The target is an Lsr2 family protein from Curtobacterium.

Target sequence: MAQKVTTHLVDDLTGDTIEDGHGRTITFGFDGAHYEIDLTDDNADALREAFSDYIAAARKVTGRSGRTSTSTSSAPKRGNSEELAKIREWANANGHEVSSRGRISQAVRDAYDAAH

Starting minibinder sequence: SAEAQMVIRLFENLYWIQDRLEVTAREIAAAKRRGASEREYEKYRRRLQRYARHLDRIEAFARRVRNEKARRKQLRMVADNRARIRRLMRMLQ

The two are predicted to dock like this:
Amino acid sequence: MAQKVTTHLVDDLTGDTIEDGHGRTITFGFDGAHYEIDLTDDNADALREAFSDYIAAARKVTGRSGRTSTSTSSAPKRGNSEELAKIREWANANGHEVSSRGRISQAVRDAYDAAH
Amino acid sequence: SAEAQMVIRLFENLYWIQDRLEVTAREIAAAKRRGASEREYEKYRRRLQRYARHLDRIEAFARRVRNEKARRKQLRMVADNRARIRRLMRMLQ
């Protein structure tokens, strides 16, 4: 006989039960320490808002540089592929880590276009 | 450069708010179809007010961007997101 156990996250800030699919675990660092917190979607959005001014003003430190130096040539090269590589290199040089396989966000593309 | 880093982050926040407003618009439409409670509507109003405050802060940073092309686009996106918030607030009246 199989028994199914359902568990729910609890919002660490308020103590409320988090309904499945309506919350997430957030990690962050502050002052040399790392933290993890379970939040409802609304409280996670509020945390993001609270950090937004500081993140916008801050310089991002490129701490995981070994991984960002991996080859970006993994598929047959095309003209578009070469332009994407330039965008990735520029973003990484400006403190925004872009994975070699990830899509380049519209935010990064717009920033690149404005600078070039 | 420090300005380039800020410009990237401001665009990230603007697109994040845009995406959140798309999700919120669908949730509000569904809530209206269900006949959702005033308590649920008030939750949406508080969320939208948070985004409006976030846009105010983004605008303050964007005005300091020296690159004219980036500054103009970011301020335009602020205005577009504010207009979307106003429309959603009207749906919650």
């Amino acid at each position: 006989m199989a028994q199914k156990v359902t568990t729910h996250l609890v919002d660490d800030l308020t103590g409320d039960t988090i309904e499945d699919g309506h919350g997430r675990t957030i990690t962050f660092g502050f002052d040399g320490a790392h933290y993890e917190i379970d939040l409802t979607d609304d409280n996670a959005d509020a945390l993001r808002e609270a950090f937004s001014d500081y993140i916008a003003a801050a310089r991002k430190v490129t701490g995981r540089s070994g991984r960002t130096s991996t080859s970006t040539s993994s598929a047959p090269k095309r003209g578009n592929s070469e332009e994407l590589a330039k965008i990735r290199e520029w973003a990484n040089a400006n403190g925004h880590e872009v994975s070699s396989r990830g899509r380049i966000s519209q935010a990064v593309r717009d920033a690149y276009d404005a600078a070039h | 450069s420090a300005e380039a880093q800020m410009v990237i982050r401001l665009f990230e926040n603007l697109y994040w708010i845009q995406d959140r407003l798309e999700v919120t618009a669908r949730e509000i439409a569904a809530a209206k179809r269900r006949g959702a409670s005033e308590r649920e509507y008030e939750k949406y109003r508080r969320r939208l007010q948070r985004y409006a405050r976030h846009l105010d802060r983004i605008e303050a940073f964007a005005r300091r961007v020296r690159n004219e092309k980036a500054r103009r686009k970011q301020l335009r996106m602020v205005a577009d997101n504010r207009a979307r918030i106003r429309r959603l607030m009207r749906m919650l009246q």

All structures and binding outcomes here are computed predictions, and none has been measured in an experiment.

## Candidate 1: Gln5Ala

The predicted interface after Gln5Ala, in the binder's first helix, is about as stable as before. Glutamine rests against the target's Asn94 and hydrogen bonds to its backbone, whereas alanine only grazes Asn94 and His96. That bond appears dispensable. The starting design remains the parent sequence, the best so far and the basis for the next swap.

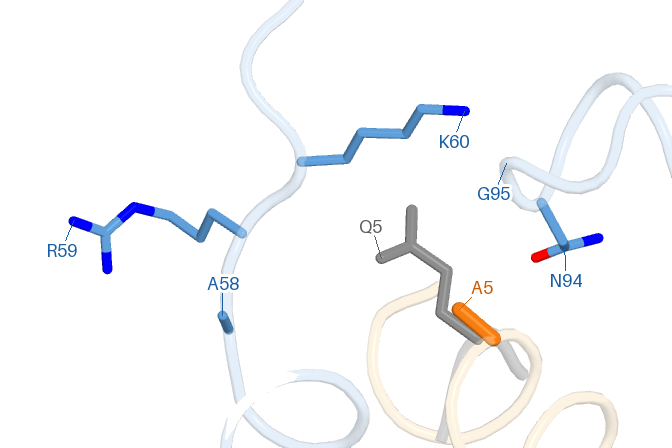
Gln5Ala near the target's Ala58, Arg59, Lys60 and Asn94, with the old side chain gray, the new one orange and target residues blue. Throughout, dashed lines are the polar contacts of just the one model drawn; the discussion ignores those that don't recur across predictions.

## Candidate 2: Val23Glu

There is reason to expect that Val23Glu makes binding neither stronger nor weaker. Neither side chain at this first-helix position makes lasting contact with the target. The binder's nearby Arg20 loses its salt bridge to the target's Asp45, at no evident cost. The swap is not kept.

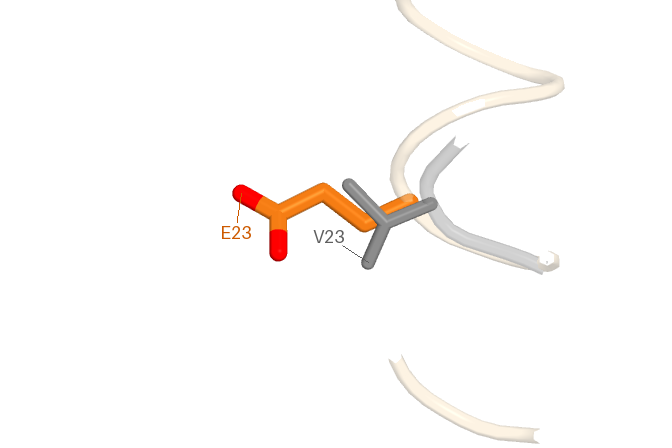
Val23Glu, with no target residue close enough to be drawn.

## Candidate 3: Arg57Asp

When Arg57Asp is introduced into the second helix, predicted binding is essentially unchanged. Arginine forms salt bridges with the target's Glu49 and Asp53, while aspartate has no stable partner. The binder shifts its pose, and its Arg20 and Arg47 lose their bridges to the target's Asp45 and Asp42. The contacts do not explain why so much loss is tolerated. The parent sequence stays.

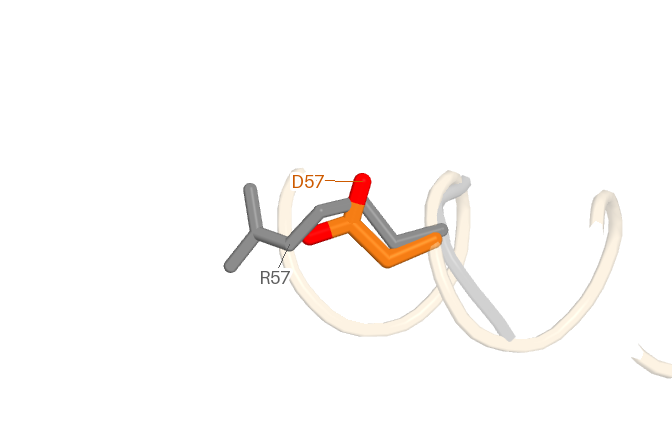
Arg57Asp, with the old binder laid onto the new pose and no target residue near enough to draw.

## Candidate 4: Arg9Asn

Arg9Asn leaves the binder's modelled hold on the target tighter. From the first helix, arginine hydrogen bonds to the backbone of the target's Ile55 and Ala58, where a helix gives way to a loop. Asparagine keeps these bonds and adds one to the backbone of Ala56. The binder's Gln5 also gains bonds to the backbone of the target's Ala57 and Ala58.

A helix end exposes backbone carbonyls, and a short amide plausibly meets them with less flexibility to surrender than arginine. This candidate becomes the parent sequence.

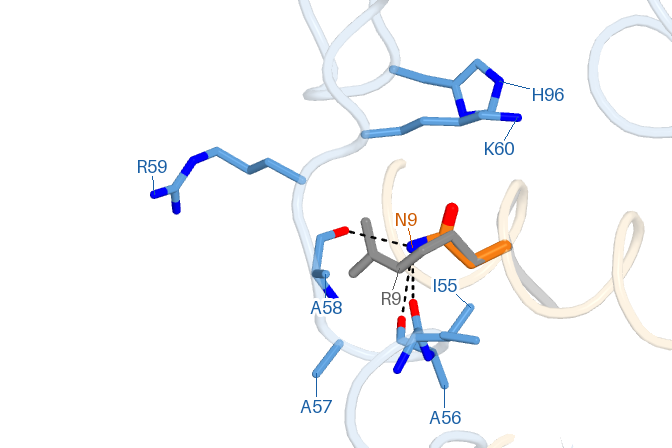
Arg9Asn beside the target's stretch from Ile55 to Lys60.

## Candidate 5: Tyr15Phe

The first-helix swap Tyr15Phe is predicted to destabilize binding. Tyrosine lies against the target's Gln106, Ala107 and Asp110, and hydrogen bonds to Asp110. Phenylalanine still covers Gln106 and Ala107 but loses Asp110. Since the two residues differ only by a hydroxyl, its bond to the carboxylate probably matters. Tyr15 stays.

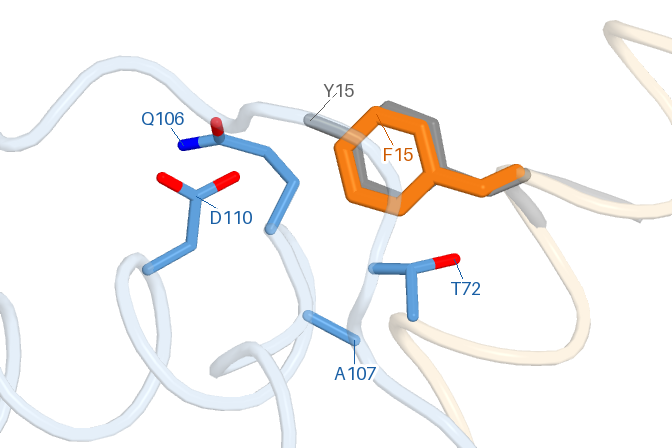
Tyr15Phe with the target's Gln106, Ala107 and Asp110.

## Candidate 6: Arg53Glu

Under Arg53Glu, the interface is expected to weaken. This second-helix arginine forms a salt bridge with the target's Glu49, and glutamate finds no lasting contact. The binder's Trp16, Arg50 and Tyr51 pick up contacts with Glu49, apparently without making up the loss. An acid seems poorly suited to this spot opposite an acidic helix, and Arg53 is retained.

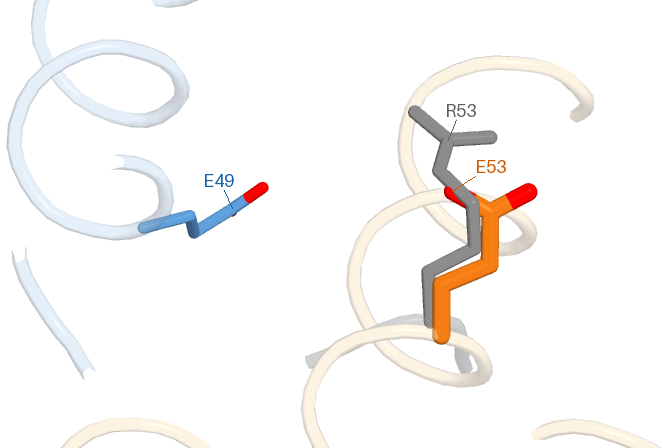
Arg53Glu opposite the target's Glu49.

## Candidate 7: Asn13Gln

The modelled interface after Asn13Gln is more stable. In the first helix, asparagine hydrogen bonds to the target's Arg48. Glutamine, one methylene longer, instead settles against the target's Ser52 and bonds to its backbone. The extra reach probably lets the same amide group combine a hydrogen bond with close packing. Gln13 joins Asn9 in the parent sequence.

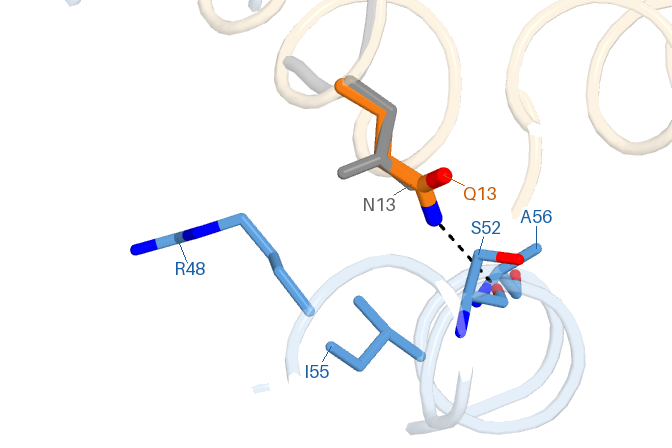
Asn13Gln among the target's Arg48, Ser52, Ile55 and Ala56.

## Candidate 8: Tyr15Glu

We can expect Tyr15Glu to make binding weaker. Glutamate still touches the target's Gln106 and Ala107 and adds a bond to the Ala107 backbone. However, it puts a negative charge beside the target's Asp110, where tyrosine offers a hydrogen bond. As with phenylalanine, losing that bond is a likely cost, here joined by repulsion. The swap is set aside.

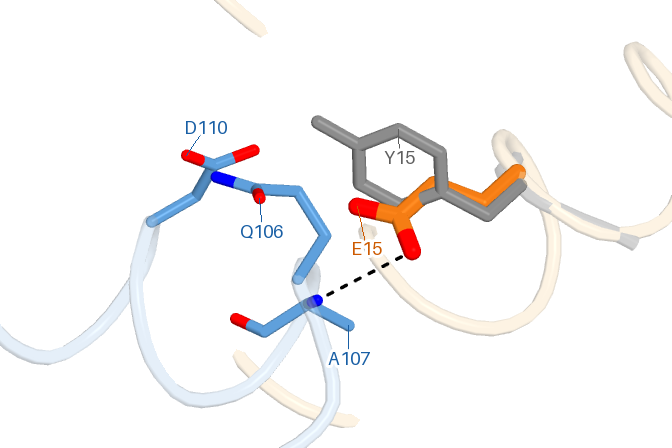
Tyr15Glu next to the target's Gln106, Ala107 and Asp110.

## Candidate 9: Arg47Leu

With Arg47Leu in the parent sequence, predicted binding is greatly weakened. Arginine reaches from the second helix to form a salt bridge with the target's Asp42. Leucine only brushes Asp42 and Asp45 and cannot complement their charge. The binder's Arg50 takes up bridges to the target's Asp42 and Glu49, but these seem a poor substitute. Arg47 stays.

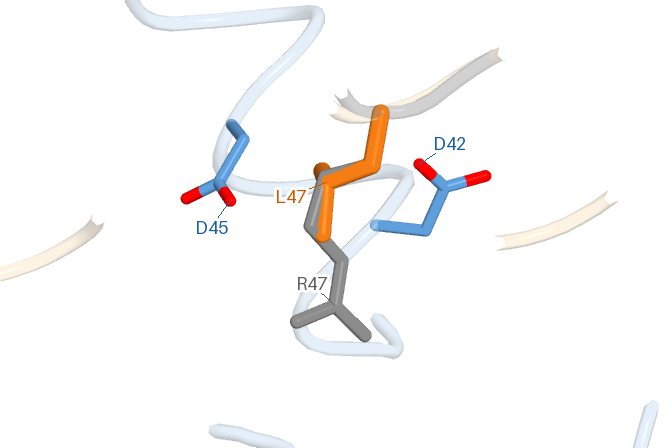
Arg47Leu facing the target's Asp42 and Asp45.

## Candidate 10: Arg47Val

Arg47Val leaves the computed hold on the target looser, though the drop is smaller than with leucine. Valine hardly reaches the target's Asp42, and the binder's Arg50 again takes over the bridge. The binder's Arg20 also comes near the like-charged Arg24 of the target.

Both swaps suggest that this acidic patch prefers a positive side chain to a hydrocarbon. The bridge may not be the whole reason, since Arg57Asp also loses it, in a shifted pose, without penalty. Arg47 is kept.

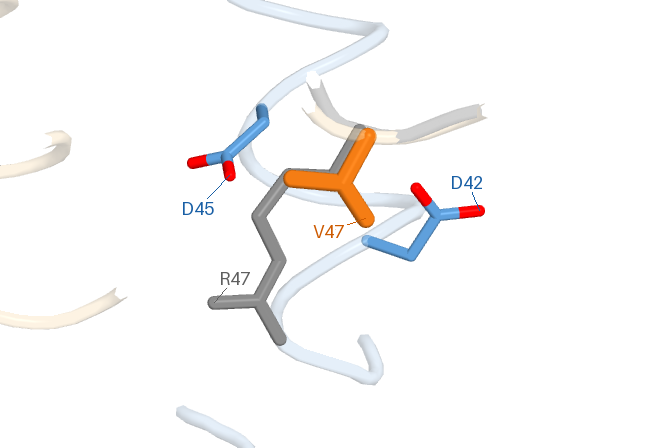
Arg47Val with the target's Asp42 and Asp45.

## Candidate 11: Arg57Lys

The prediction for Arg57Lys is neutral for binding. In the current parent sequence, arginine pairs with the target's Asp53. Lysine pairs with Glu49 instead and bonds to its backbone, trading one acidic partner for another. Since aspartate is also tolerated, the binder's position 57 seems to contribute little overall. The swap is not carried forward.

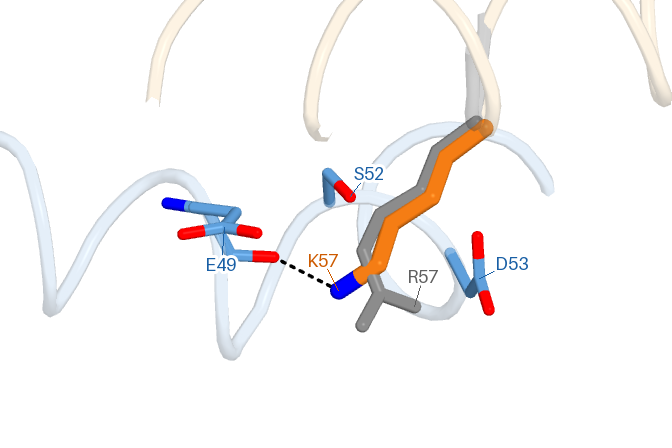
Arg57Lys near the target's Glu49, Ser52 and Asp53.

## Candidate 12: Gln13Phe

Under Gln13Phe, the modelled interface becomes much weaker. Phenylalanine spreads over the target's Ser52, Ile55 and Ala56, but cannot make glutamine's hydrogen bond to the Ser52 backbone. The binder's Asn9 also stops packing against the target's Ile55. The ring may both crowd its neighbor and cover a polar group without satisfying it, so touching more residues need not help. Gln13 remains.

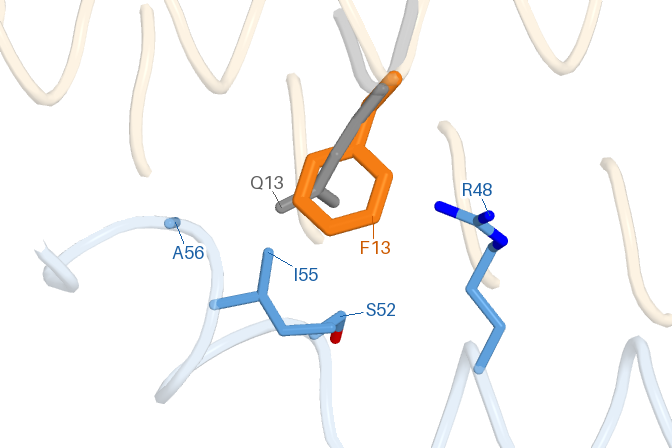
Gln13Phe against the target's Ser52, Ile55 and Ala56.

## Candidate 13: Glu12Lys

After Glu12Lys, the predicted interface is far less stable. This first-helix glutamate forms a salt bridge with the target's Lys60 and a hydrogen bond with His96. Lysine still lies against the target's His96 and Ala107, but loses both polar interactions and brings a like charge near Lys60.

The binder's Gln5 and Asn9 also lose backbone bonds to the target's Ala57 and Ala56, respectively. Reversing the charge thus appears to unsettle the neighboring contacts too. Glu12 is retained.

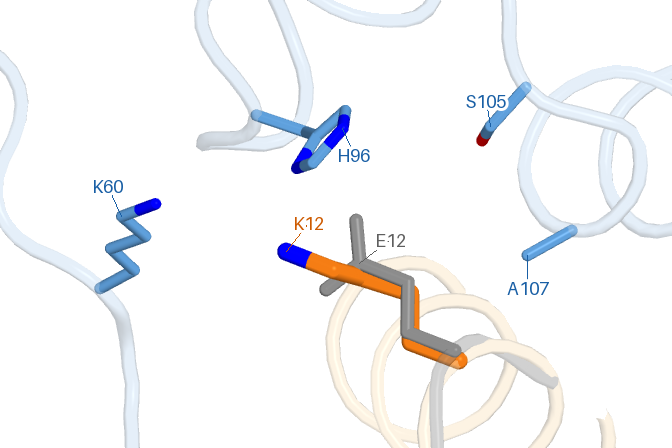
Glu12Lys among the target's Lys60, His96 and Ala107.

## Candidate 14: Phe61Ser

Phe61Ser is expected to make binding neither stronger nor weaker. The ring, on the second helix, rests on the target's Asp53 and Ala56, while serine scarcely reaches Asp53. The binder's Leu10 gains contact with the target's Ala56, which may offset the loss. The parent sequence keeps Phe61, although the ring looks dispensable.

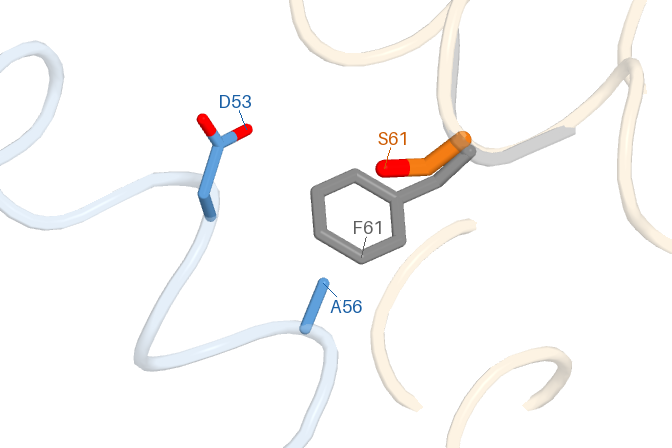
Phe61Ser beside the target's Asp53 and Ala56.

## Candidate 15: Ile8Lys

When Ile8Lys is introduced, predicted binding is severely weakened. Isoleucine projects from the first helix into a largely hydrophobic patch formed by the target's Trp90, His96 and Ala111. With lysine, the binder cannot be placed reliably on the target, so its new contacts are unknown. The cost of burying a charge is a reasonable but unconfirmed explanation. Ile8 stays.

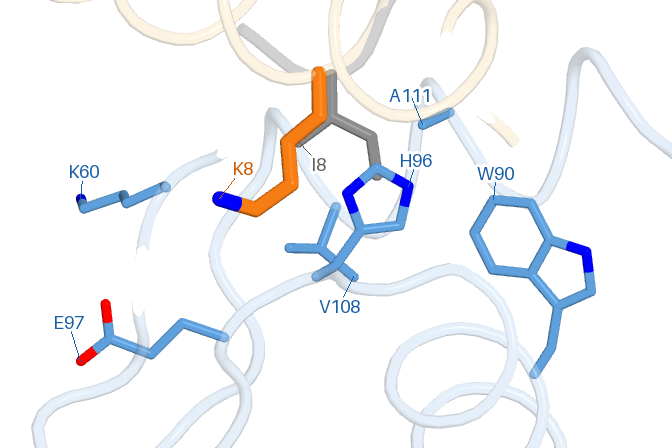
Ile8Lys with the target's Trp90, His96, Val108 and Ala111.

## Candidate 16: Tyr15Arg

Tyr15Arg leaves the binder with a looser predicted hold. Arginine forms a salt bridge with the target's Asp110 and still touches Gln106, but gives up tyrosine's packing on Ala107 and Asp110. Taken with phenylalanine and glutamate, this suggests that the site rewards a ring and a hydrogen bond donor together. Of the residues tried, only tyrosine supplies both, and it is kept.

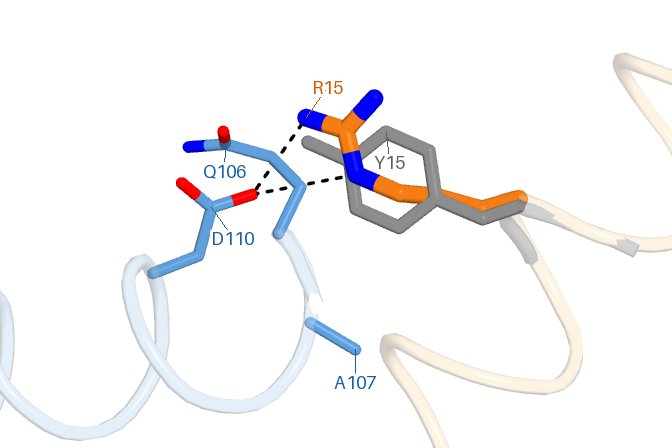
Tyr15Arg alongside the target's Gln106, Ala107 and Asp110.

## Candidate 17: Trp16Tyr

The swap Trp16Tyr is computed to stabilize binding. Tryptophan, in the first helix, lies against the target's Asp45 and Arg48 without hydrogen bonding. Tyrosine keeps the packing on Arg48 and bonds to both Asp45 and Arg24, which sits on a target strand. A hydroxyl can donate and accept hydrogen bonds, which plausibly suits this pair of opposite charges.

The binder's Gln13 also gains a bond to the side chain of the target's Ser52. Tyr16 enters the parent sequence.

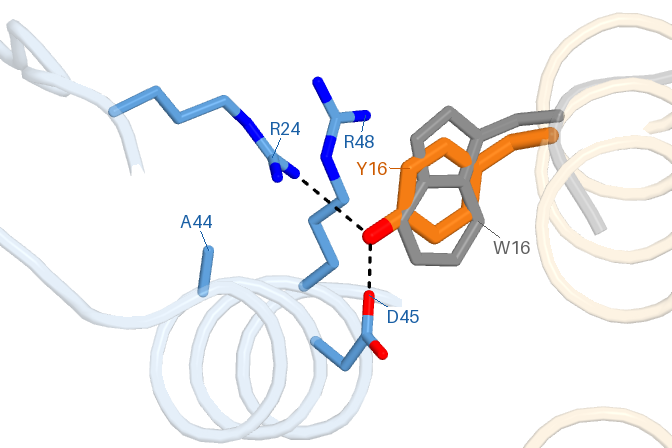
Trp16Tyr among the target's Arg24, Asp45 and Arg48.

## Candidate 18: Asn81Gln

Under Asn81Gln, the interface is predicted to be about as strong as before. The position lies in the third helix, and neither amide engages the target consistently. Unlike at the binder's position 13, an extra methylene finds no partner here. The parent sequence is unchanged.

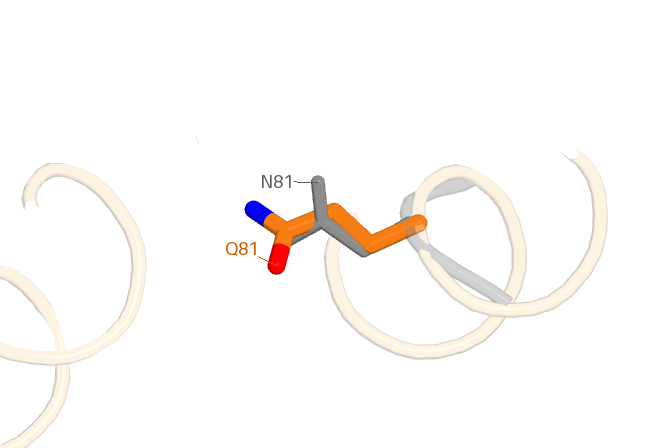
Asn81Gln, with no target residue within drawing range.

## Candidate 19: Met6Phe

The modelled interface after Met6Phe is less stable. Methionine, in the first helix, only skims the target's Ala56, whereas phenylalanine packs against it. Elsewhere, the binder's Arg57 loses contact with the target's Ser52. These small changes do not clearly account for the decline. Met6 is retained.

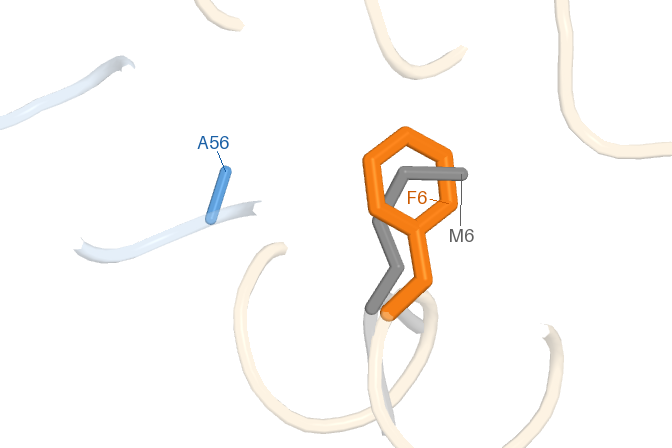
Met6Phe next to the target's Ala56.

## The resulting design

The best design overall is candidate 17, which carries Arg9Asn, Asn13Gln and Trp16Tyr. It is predicted to bind far better than the starting design, and its interface is modelled with confidence.

Final sequence: SAEAQMVINLFEQLYYIQDRLEVTAREIAAAKRRGASEREYEKYRRRLQRYARHLDRIEAFARRVRNEKARRKQLRMVADNRARIRRLMRMLQ

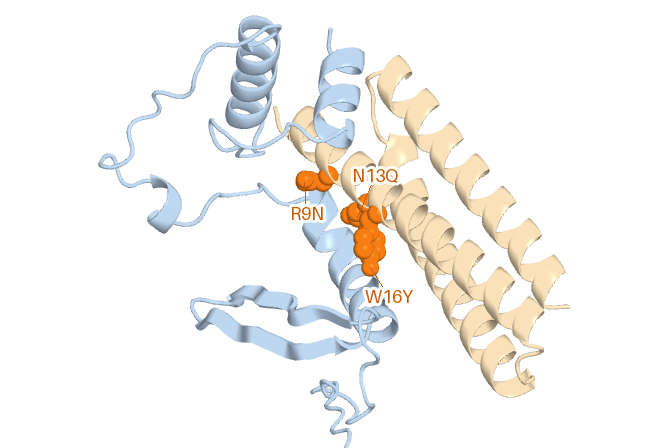
The whole final complex, with the target pale blue, the binder pale orange and the side chains that differ from the start as orange spheres.

## What the predictions favor

The binder's first helix carries much of the interface. The predictions favor hydrophobic Ile8 against the target's Trp90, His96 and Ala111, and acidic Glu12 beside the target's Lys60 and His96. They favor amides of suitable length for the target's backbone: Asn9 for Ile55, Ala56 and Ala58, and Gln13 for Ser52. Tyrosine suits binder positions 15 and 16, where a ring packs while its hydroxyl bonds to the target's Asp110, or to its Arg24 and Asp45.

On the second helix, the predictions favor Arg47 and Arg53 opposite the target's Asp42 and Glu49. Binder positions 5, 23, 57, 61 and 81 tolerate the swaps tried, so a visible contact is not always a needed one.

The choices to avoid in the binder, by these predictions, are lysine at 8 or 12, phenylalanine at 6 or 13, leucine or valine at 47, glutamate at 53, and replacements at 15 that give up either the ring or its hydrogen bond.